The target is an N-acetyltransferase from Chloroflexota.

Target sequence: MDSEQIEVKNNPEKNRFEVILGDQIAMVQYMIAGKNIVFTHTEVPPEFEGKGIAGKMARVALDFAKDEGYRVQALCPFIAAYVRRHPEYQTITWGY

Starting nanobody, numbered sequentially along the chain: EVQLVESGGGLVQAGGSLRLSCVASGINANLNAVAWYRQPPGNERDWVATILNDETYYADSVKGRFTVSRDNAKNTLYLQMNSLEPEDTATYYCWDMQRDIWGQGTLVTVSS

Predicted starting complex, target first:
Amino acid sequence: MDSEQIEVKNNPEKNRFEVILGDQIAMVQYMIAGKNIVFTHTEVPPEFEGKGIAGKMARVALDFAKDEGYRVQALCPFIAAYVRRHPEYQTITWGY
Amino acid sequence: EVQLVESGGGLVQAGGSLRLSCVASGINANLNAVAWYRQPPGNERDWVATILNDETYYADSVKGRFTVSRDNAKNTLYLQMNSLEPEDTATYYCWDMQRDIWGQGTLVTVSS
């Protein structure tokens, strides 16, 4: 499955970015605090591994923060590691 | 207008404990999104601990040694620091993320 065909949706009612394929869901949970967005938790079902879904969710979530003007606090390990590997998001993330 | 004031810093020997306080004034204090950061000498601010609503989060370097808490009736955020190491030496800041307000900092020095 090509990650370009996977739709990442922002679900603001549940404060998460999500990918739903069949009955499985992957997500990046967040909280908005003033001008900050805090990424708190990431879950990716094993069935989604190796498909680029987690990386796409990170990109969509961080691009959302950039486009909306939020400063990022990356508390969940996955987003934190992604930012560490992708310098273009470090300028909007606390701790850099 | 909200103000944050840290206190409780000082000199302590390695293995010791300190409790930092951060008192918020000037609002009805709903401290829903608050954090502790620290700035070691000559370095950038590093994240220490965060409270989001009723959930707490810790940096790996302090997990198991530090405990963050709050008392909403007193508009106060606390950081209990146990088993202190010289690497914990820093100025500690509290941060109200909702209002984007930082305290002035309190210095903690851990001697070997």

All structures and binding effects here come from computation rather than measurement.

What does Ala33Leu do in the binder's CDR1?

Prediction: The mutation is damaging. The binder's Ala33 only grazes the target's Met31 and Ala33, and with leucine no reliable pose emerges. A branched hydrophobic group may fit poorly here. The starting design remains the current lead.

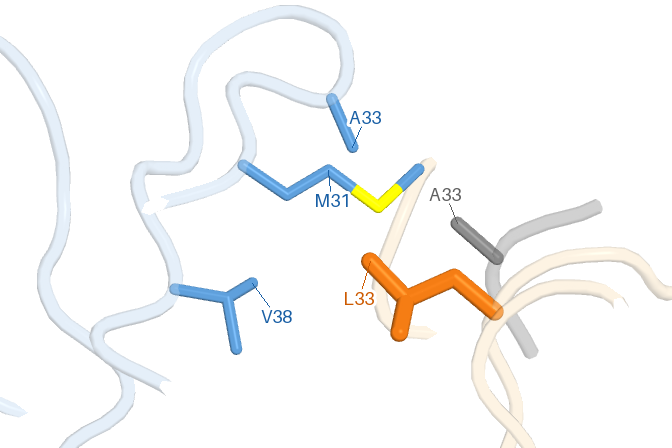
Ala33Leu near target Met31, Ala33 and Val38, with the old side chain gray, the new one orange and target residues blue. Throughout, dashed lines are the polar contacts of just the one model drawn; the discussion ignores those that don't recur across predictions.

What happens with Leu52Gly in CDR2?

Prediction: This mutation is tolerated, leaving the current lead in place. Leucine packs against target Met31 and Val38, whereas glycine hardly reaches Met31. The binder's Ala33 now packs against that methionine, perhaps compensating.

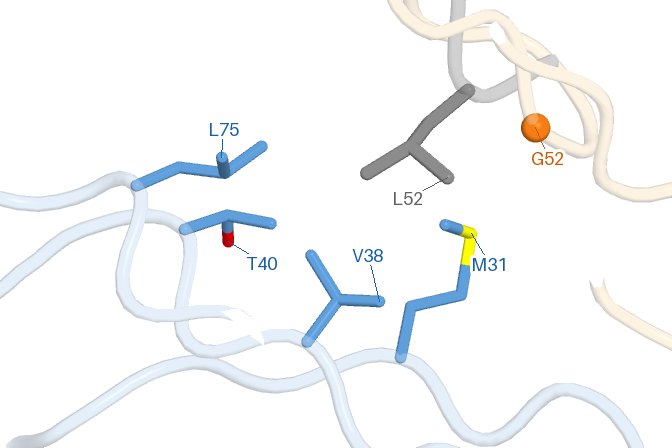
Leu52Gly beside target Met31 and Val38.

How do Tyr57Ser in CDR2 and Met97Arg in CDR3 fare together?

Prediction: The pair is damaging. Tyr57 rests on target Thr40 and Leu75, while Met97 packs against target Gln73 and makes a backbone hydrogen bond to Asn36. The mutant has no dependable pose, and the lost ring, the added charge or both could be responsible.

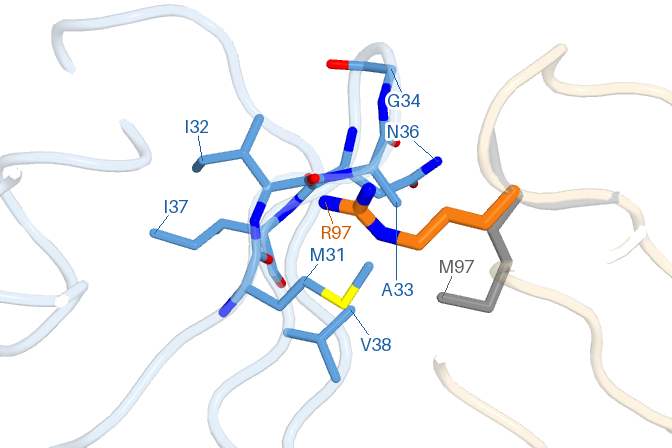
Met97Arg overlaid on the earlier pose, near target Asn36 and Val38.

What about Ala33Gly in the binder?

Prediction: This is damaging. The methyl group that brushed target Met31 and Ala33 is gone, and the complex cannot be placed confidently. Such faint contacts explain little, though glycine might loosen CDR1.

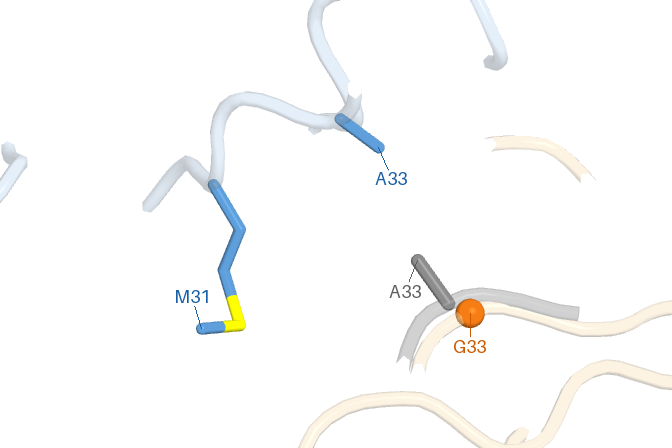
Ala33Gly opposite target Met31 and Ala33.

What follows from Asp100Glu in CDR3?

Prediction: Lengthening the acid is damaging. Asp100 has no consistent target contact in the current lead, so the contacts cannot explain why the mutant lacks a clear pose.

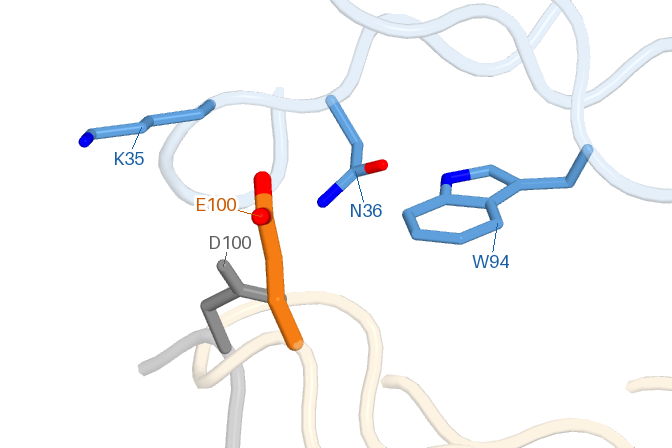
Asp100Glu near target Lys35, Asn36 and Trp94.

How does the binder respond to Leu52Arg?

Prediction: Arginine is damaging, and no settled pose is found. Leucine lay against target Met31 and Val38. Since glycine is tolerated, the likelier problem is placing a charge on this hydrophobic patch, rather than losing leucine's packing.

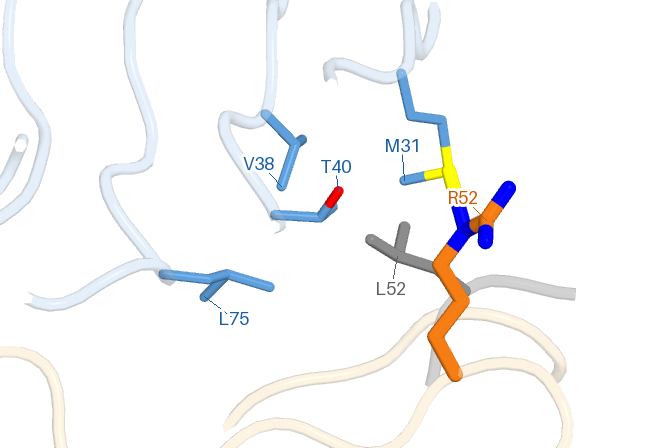
Leu52Arg beside target Met31 and Val38.

What is the effect of Gln98Glu in CDR3?

Prediction: The swap is tolerated but does not displace the current lead. Both similarly shaped side chains pack against target Ala33, suggesting that this contact cares little about the added charge.

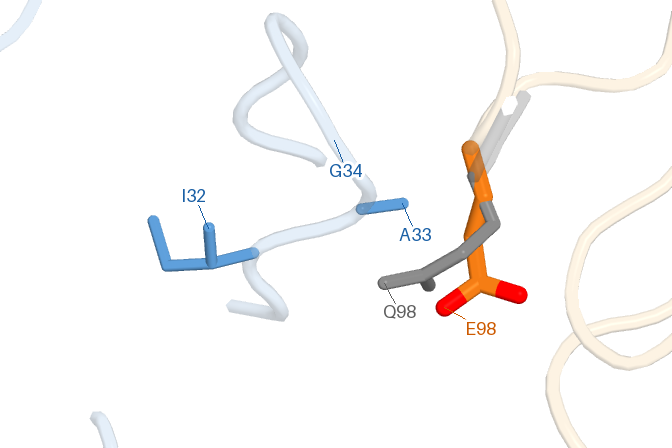
Gln98Glu next to target Ile32, Ala33 and Gly34.

Where does Asp100Thr leave the binder?

Prediction: Threonine is damaging and leaves the pose uncertain. Again there is no steady contact to lose, so the cause is unclear; aspartate may help shape CDR3.

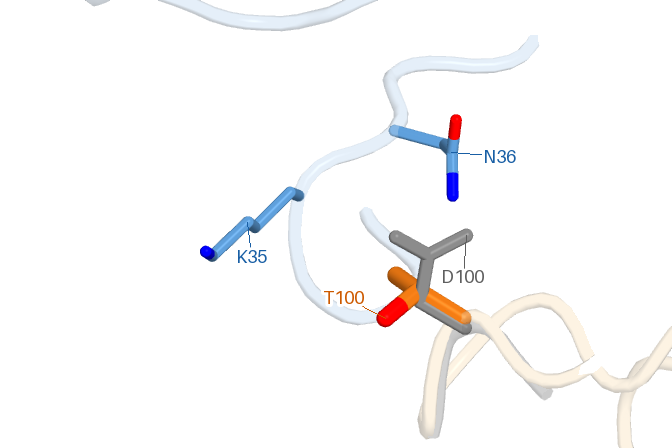
Asp100Thr overlaid on the earlier pose, near target Lys35 and Asn36.

How does Leu52Phe compare with the current lead?

Prediction: It is tolerated, though with doubt, because its pose is unreliable. Phenylalanine keeps the hydrophobic character that suits target Met31 and Val38, but whether it preserves leucine's packing is unknown. The mutation is not kept.

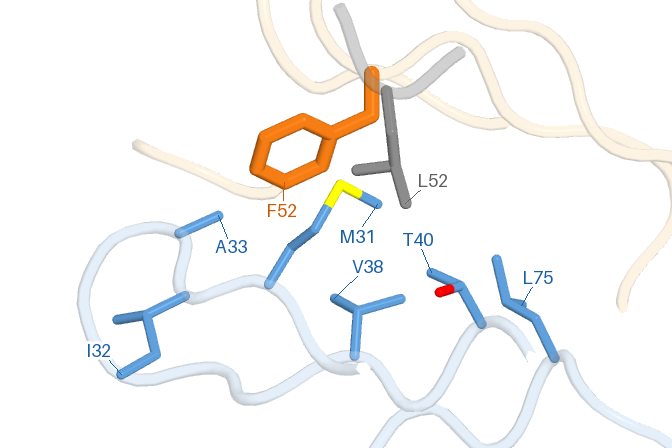
Leu52Phe near target Met31, Val38 and Leu75.

What comes of combining Ala33Asp in CDR1 with Trp95Leu in CDR3?

Prediction: The combination is strongly advantageous and becomes the current lead. Asp33 only skims target Ala33. Tryptophan packed against target Asn36 and Trp94, and the smaller leucine keeps just Trp94.

The pose also shifts. Framework residues Glu44 and Asp46 form salt bridges with Arg84 on a target helix, and the binder's Tyr37 meets target Gly95. Meanwhile, the binder's Thr50, Tyr57 and Gln98 lose their packing on target Leu75, Thr40 and Ala33, respectively. The new charge pairs plausibly outweigh these losses, but this mutant alone cannot apportion credit between its mutations.

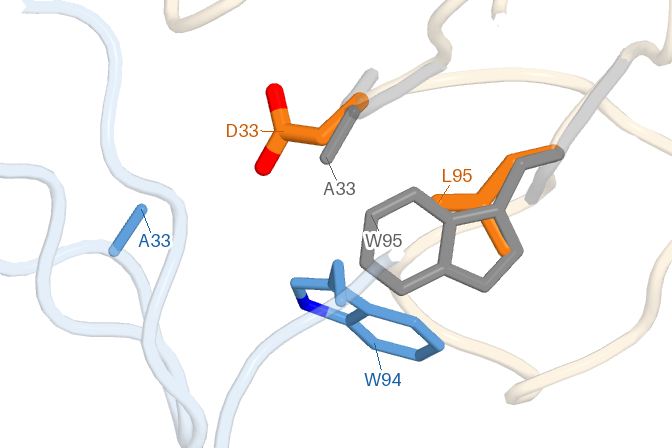
Trp95Leu and Ala33Asp near target Trp94 and Ala33, with the old binder overlaid on the new pose.

What if Leu95Trp restores the original residue while the binder keeps Asp33?

Prediction: The reversal is severely damaging. Leucine packed against target Trp94, and with tryptophan back no convincing pose remains. Leu95 therefore matters in this background, probably because the bulky indole obstructs the shifted arrangement. Asp33 is not sufficient by itself.

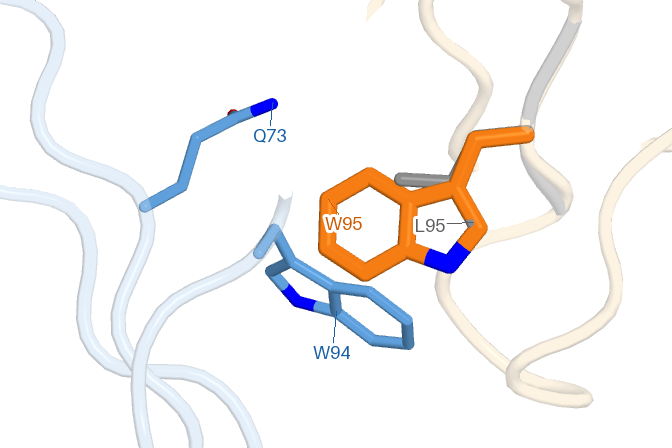
Leu95Trp overlaid on the earlier pose, beside target Gln73 and Trp94.

What does Met97Leu do in CDR3?

Prediction: It is damaging. In the current lead, methionine packs against target Asn36, Gln73 and Trp94. Leucine retains the backbone hydrogen bond to Asn36 but packs only against Gln73. The binder also loses Asp46's salt bridge to target Arg84 and Thr50's packing on Gln73. Methionine's longer, flexible chain seems to fill this space better.

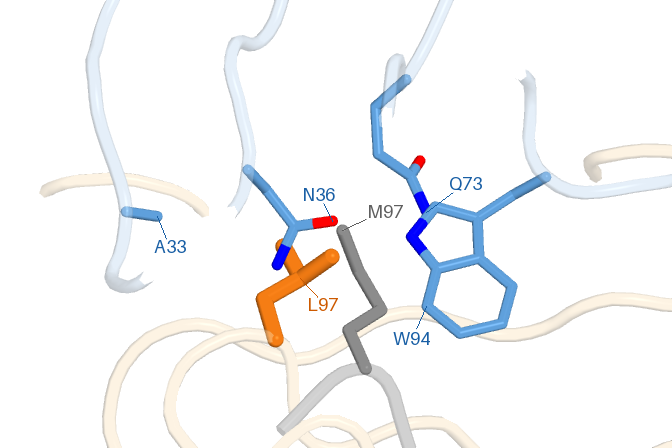
Met97Leu among target Asn36, Gln73 and Trp94.

How does Thr50Lys play out in CDR2?

Prediction: The mutation is highly damaging, with no trustworthy pose. Threonine both hydrogen-bonds to target Gln73 and packs against it. A long, charged lysine probably cannot fit where that compact polar group sits.

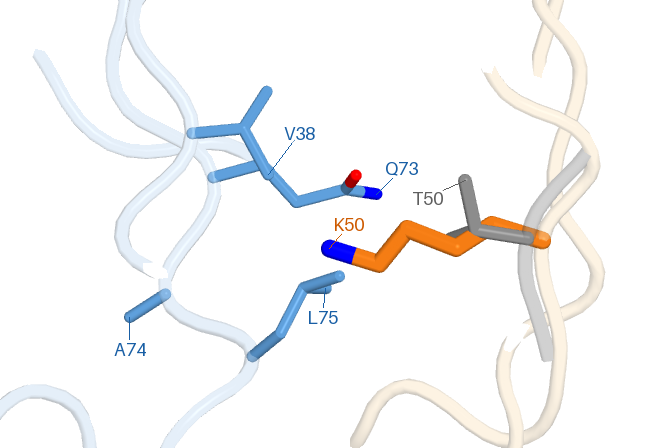
Thr50Lys overlaid on the earlier pose, near target Val38, Gln73 and Leu75.

What results from Asp100Asn in the binder?

Prediction: This is very damaging. In the current lead, Asp100 forms a salt bridge with target Arg71 and packs against Trp94. Asparagine has a similar shape but no charge, and the mutant's pose is unresolved. Losing the salt bridge is a likely cause, although the earlier glutamate and threonine mutants suggest that aspartate offers more than charge.

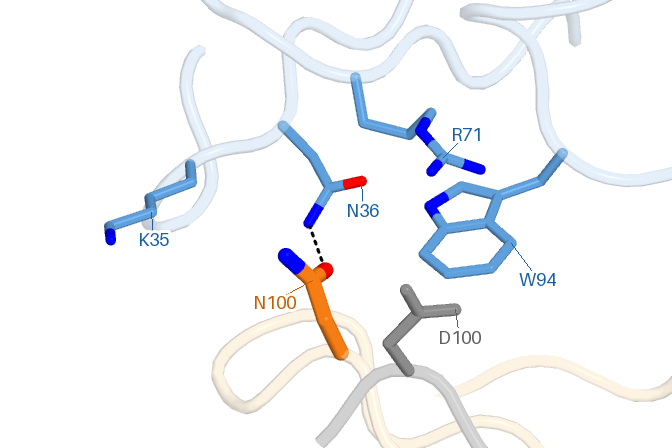
Asp100Asn near target Arg71 and Trp94.

What is the consequence of Tyr57Phe in CDR2?

Prediction: Removing the hydroxyl is advantageous, and this mutant becomes the current lead. Tyrosine packed only against target Leu75, while phenylalanine also reaches Met31 and Thr40. The less polar ring appears to settle more fully onto this largely hydrophobic surface.

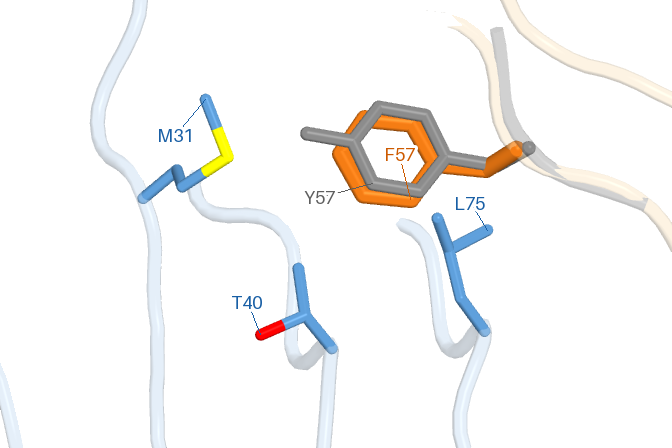
Tyr57Phe beside target Met31, Thr40 and Leu75.

How does Asp33Glu affect the binder's CDR1?

Prediction: The longer acid is advantageous and is kept. Where aspartate just brushed target Ala33, glutamate packs against it and hydrogen-bonds to target Asn36. The binder's Asn53 and Met97 lose their packing on target Met31 and Asn36, respectively. The extra methylene seems to bring a polar tip within reach of Asn36, something leucine could not offer.

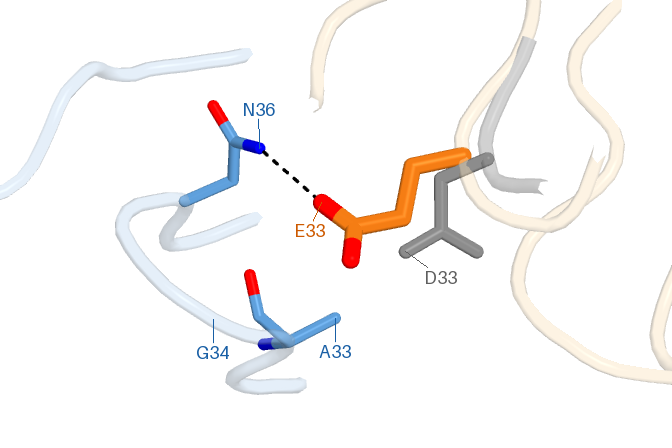
Asp33Glu near target Ala33, Gly34 and Asn36.

The best design carries Ala33Glu, Tyr57Phe and Trp95Leu. It is predicted to be strongly advantageous relative to the start, with a confidently modelled interface.

Final sequence: EVQLVESGGGLVQAGGSLRLSCVASGINANLNEVAWYRQPPGNERDWVATILNDETFYADSVKGRFTVSRDNAKNTLYLQMNSLEPEDTATYYCLDMQRDIWGQGTLVTVSS

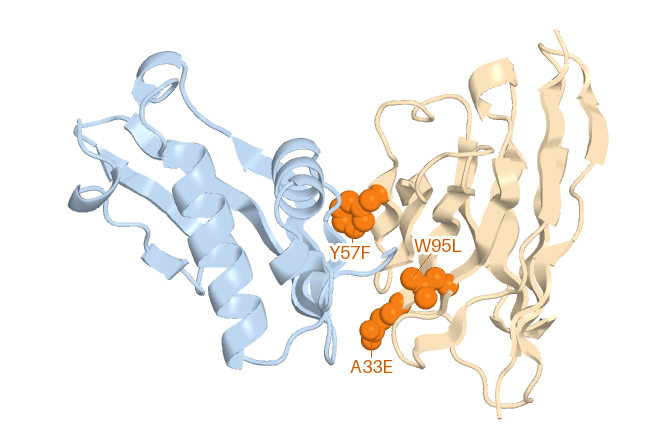
The final complex, with the target pale blue, the binder pale orange and side chains that differ from the start as orange spheres.

The predictions favor a binder that covers the target's Met31, Val38 and Leu75 with hydrophobic side chains, here Leu52, Phe57 and framework Trp47. Position 52 is fairly forgiving in the starting design, though not of arginine. Against target Trp94, they favor a modest leucine at binder position 95 and a flexible methionine at 97.

Polar partners complete the modelled interface. The binder's Tyr37 and compact Thr50 hydrogen-bond to target Gln73, while Glu33 and the Met97 backbone engage target Asn36. Acidic side chains meet the target's arginines, with Asp100 at Arg71, and Glu44 and Asp46 at Arg84. The predictions argue against leucine or glycine at binder position 33, lysine at 50, tryptophan at 95 in the shifted pose, leucine at 97 and every tested replacement for Asp100.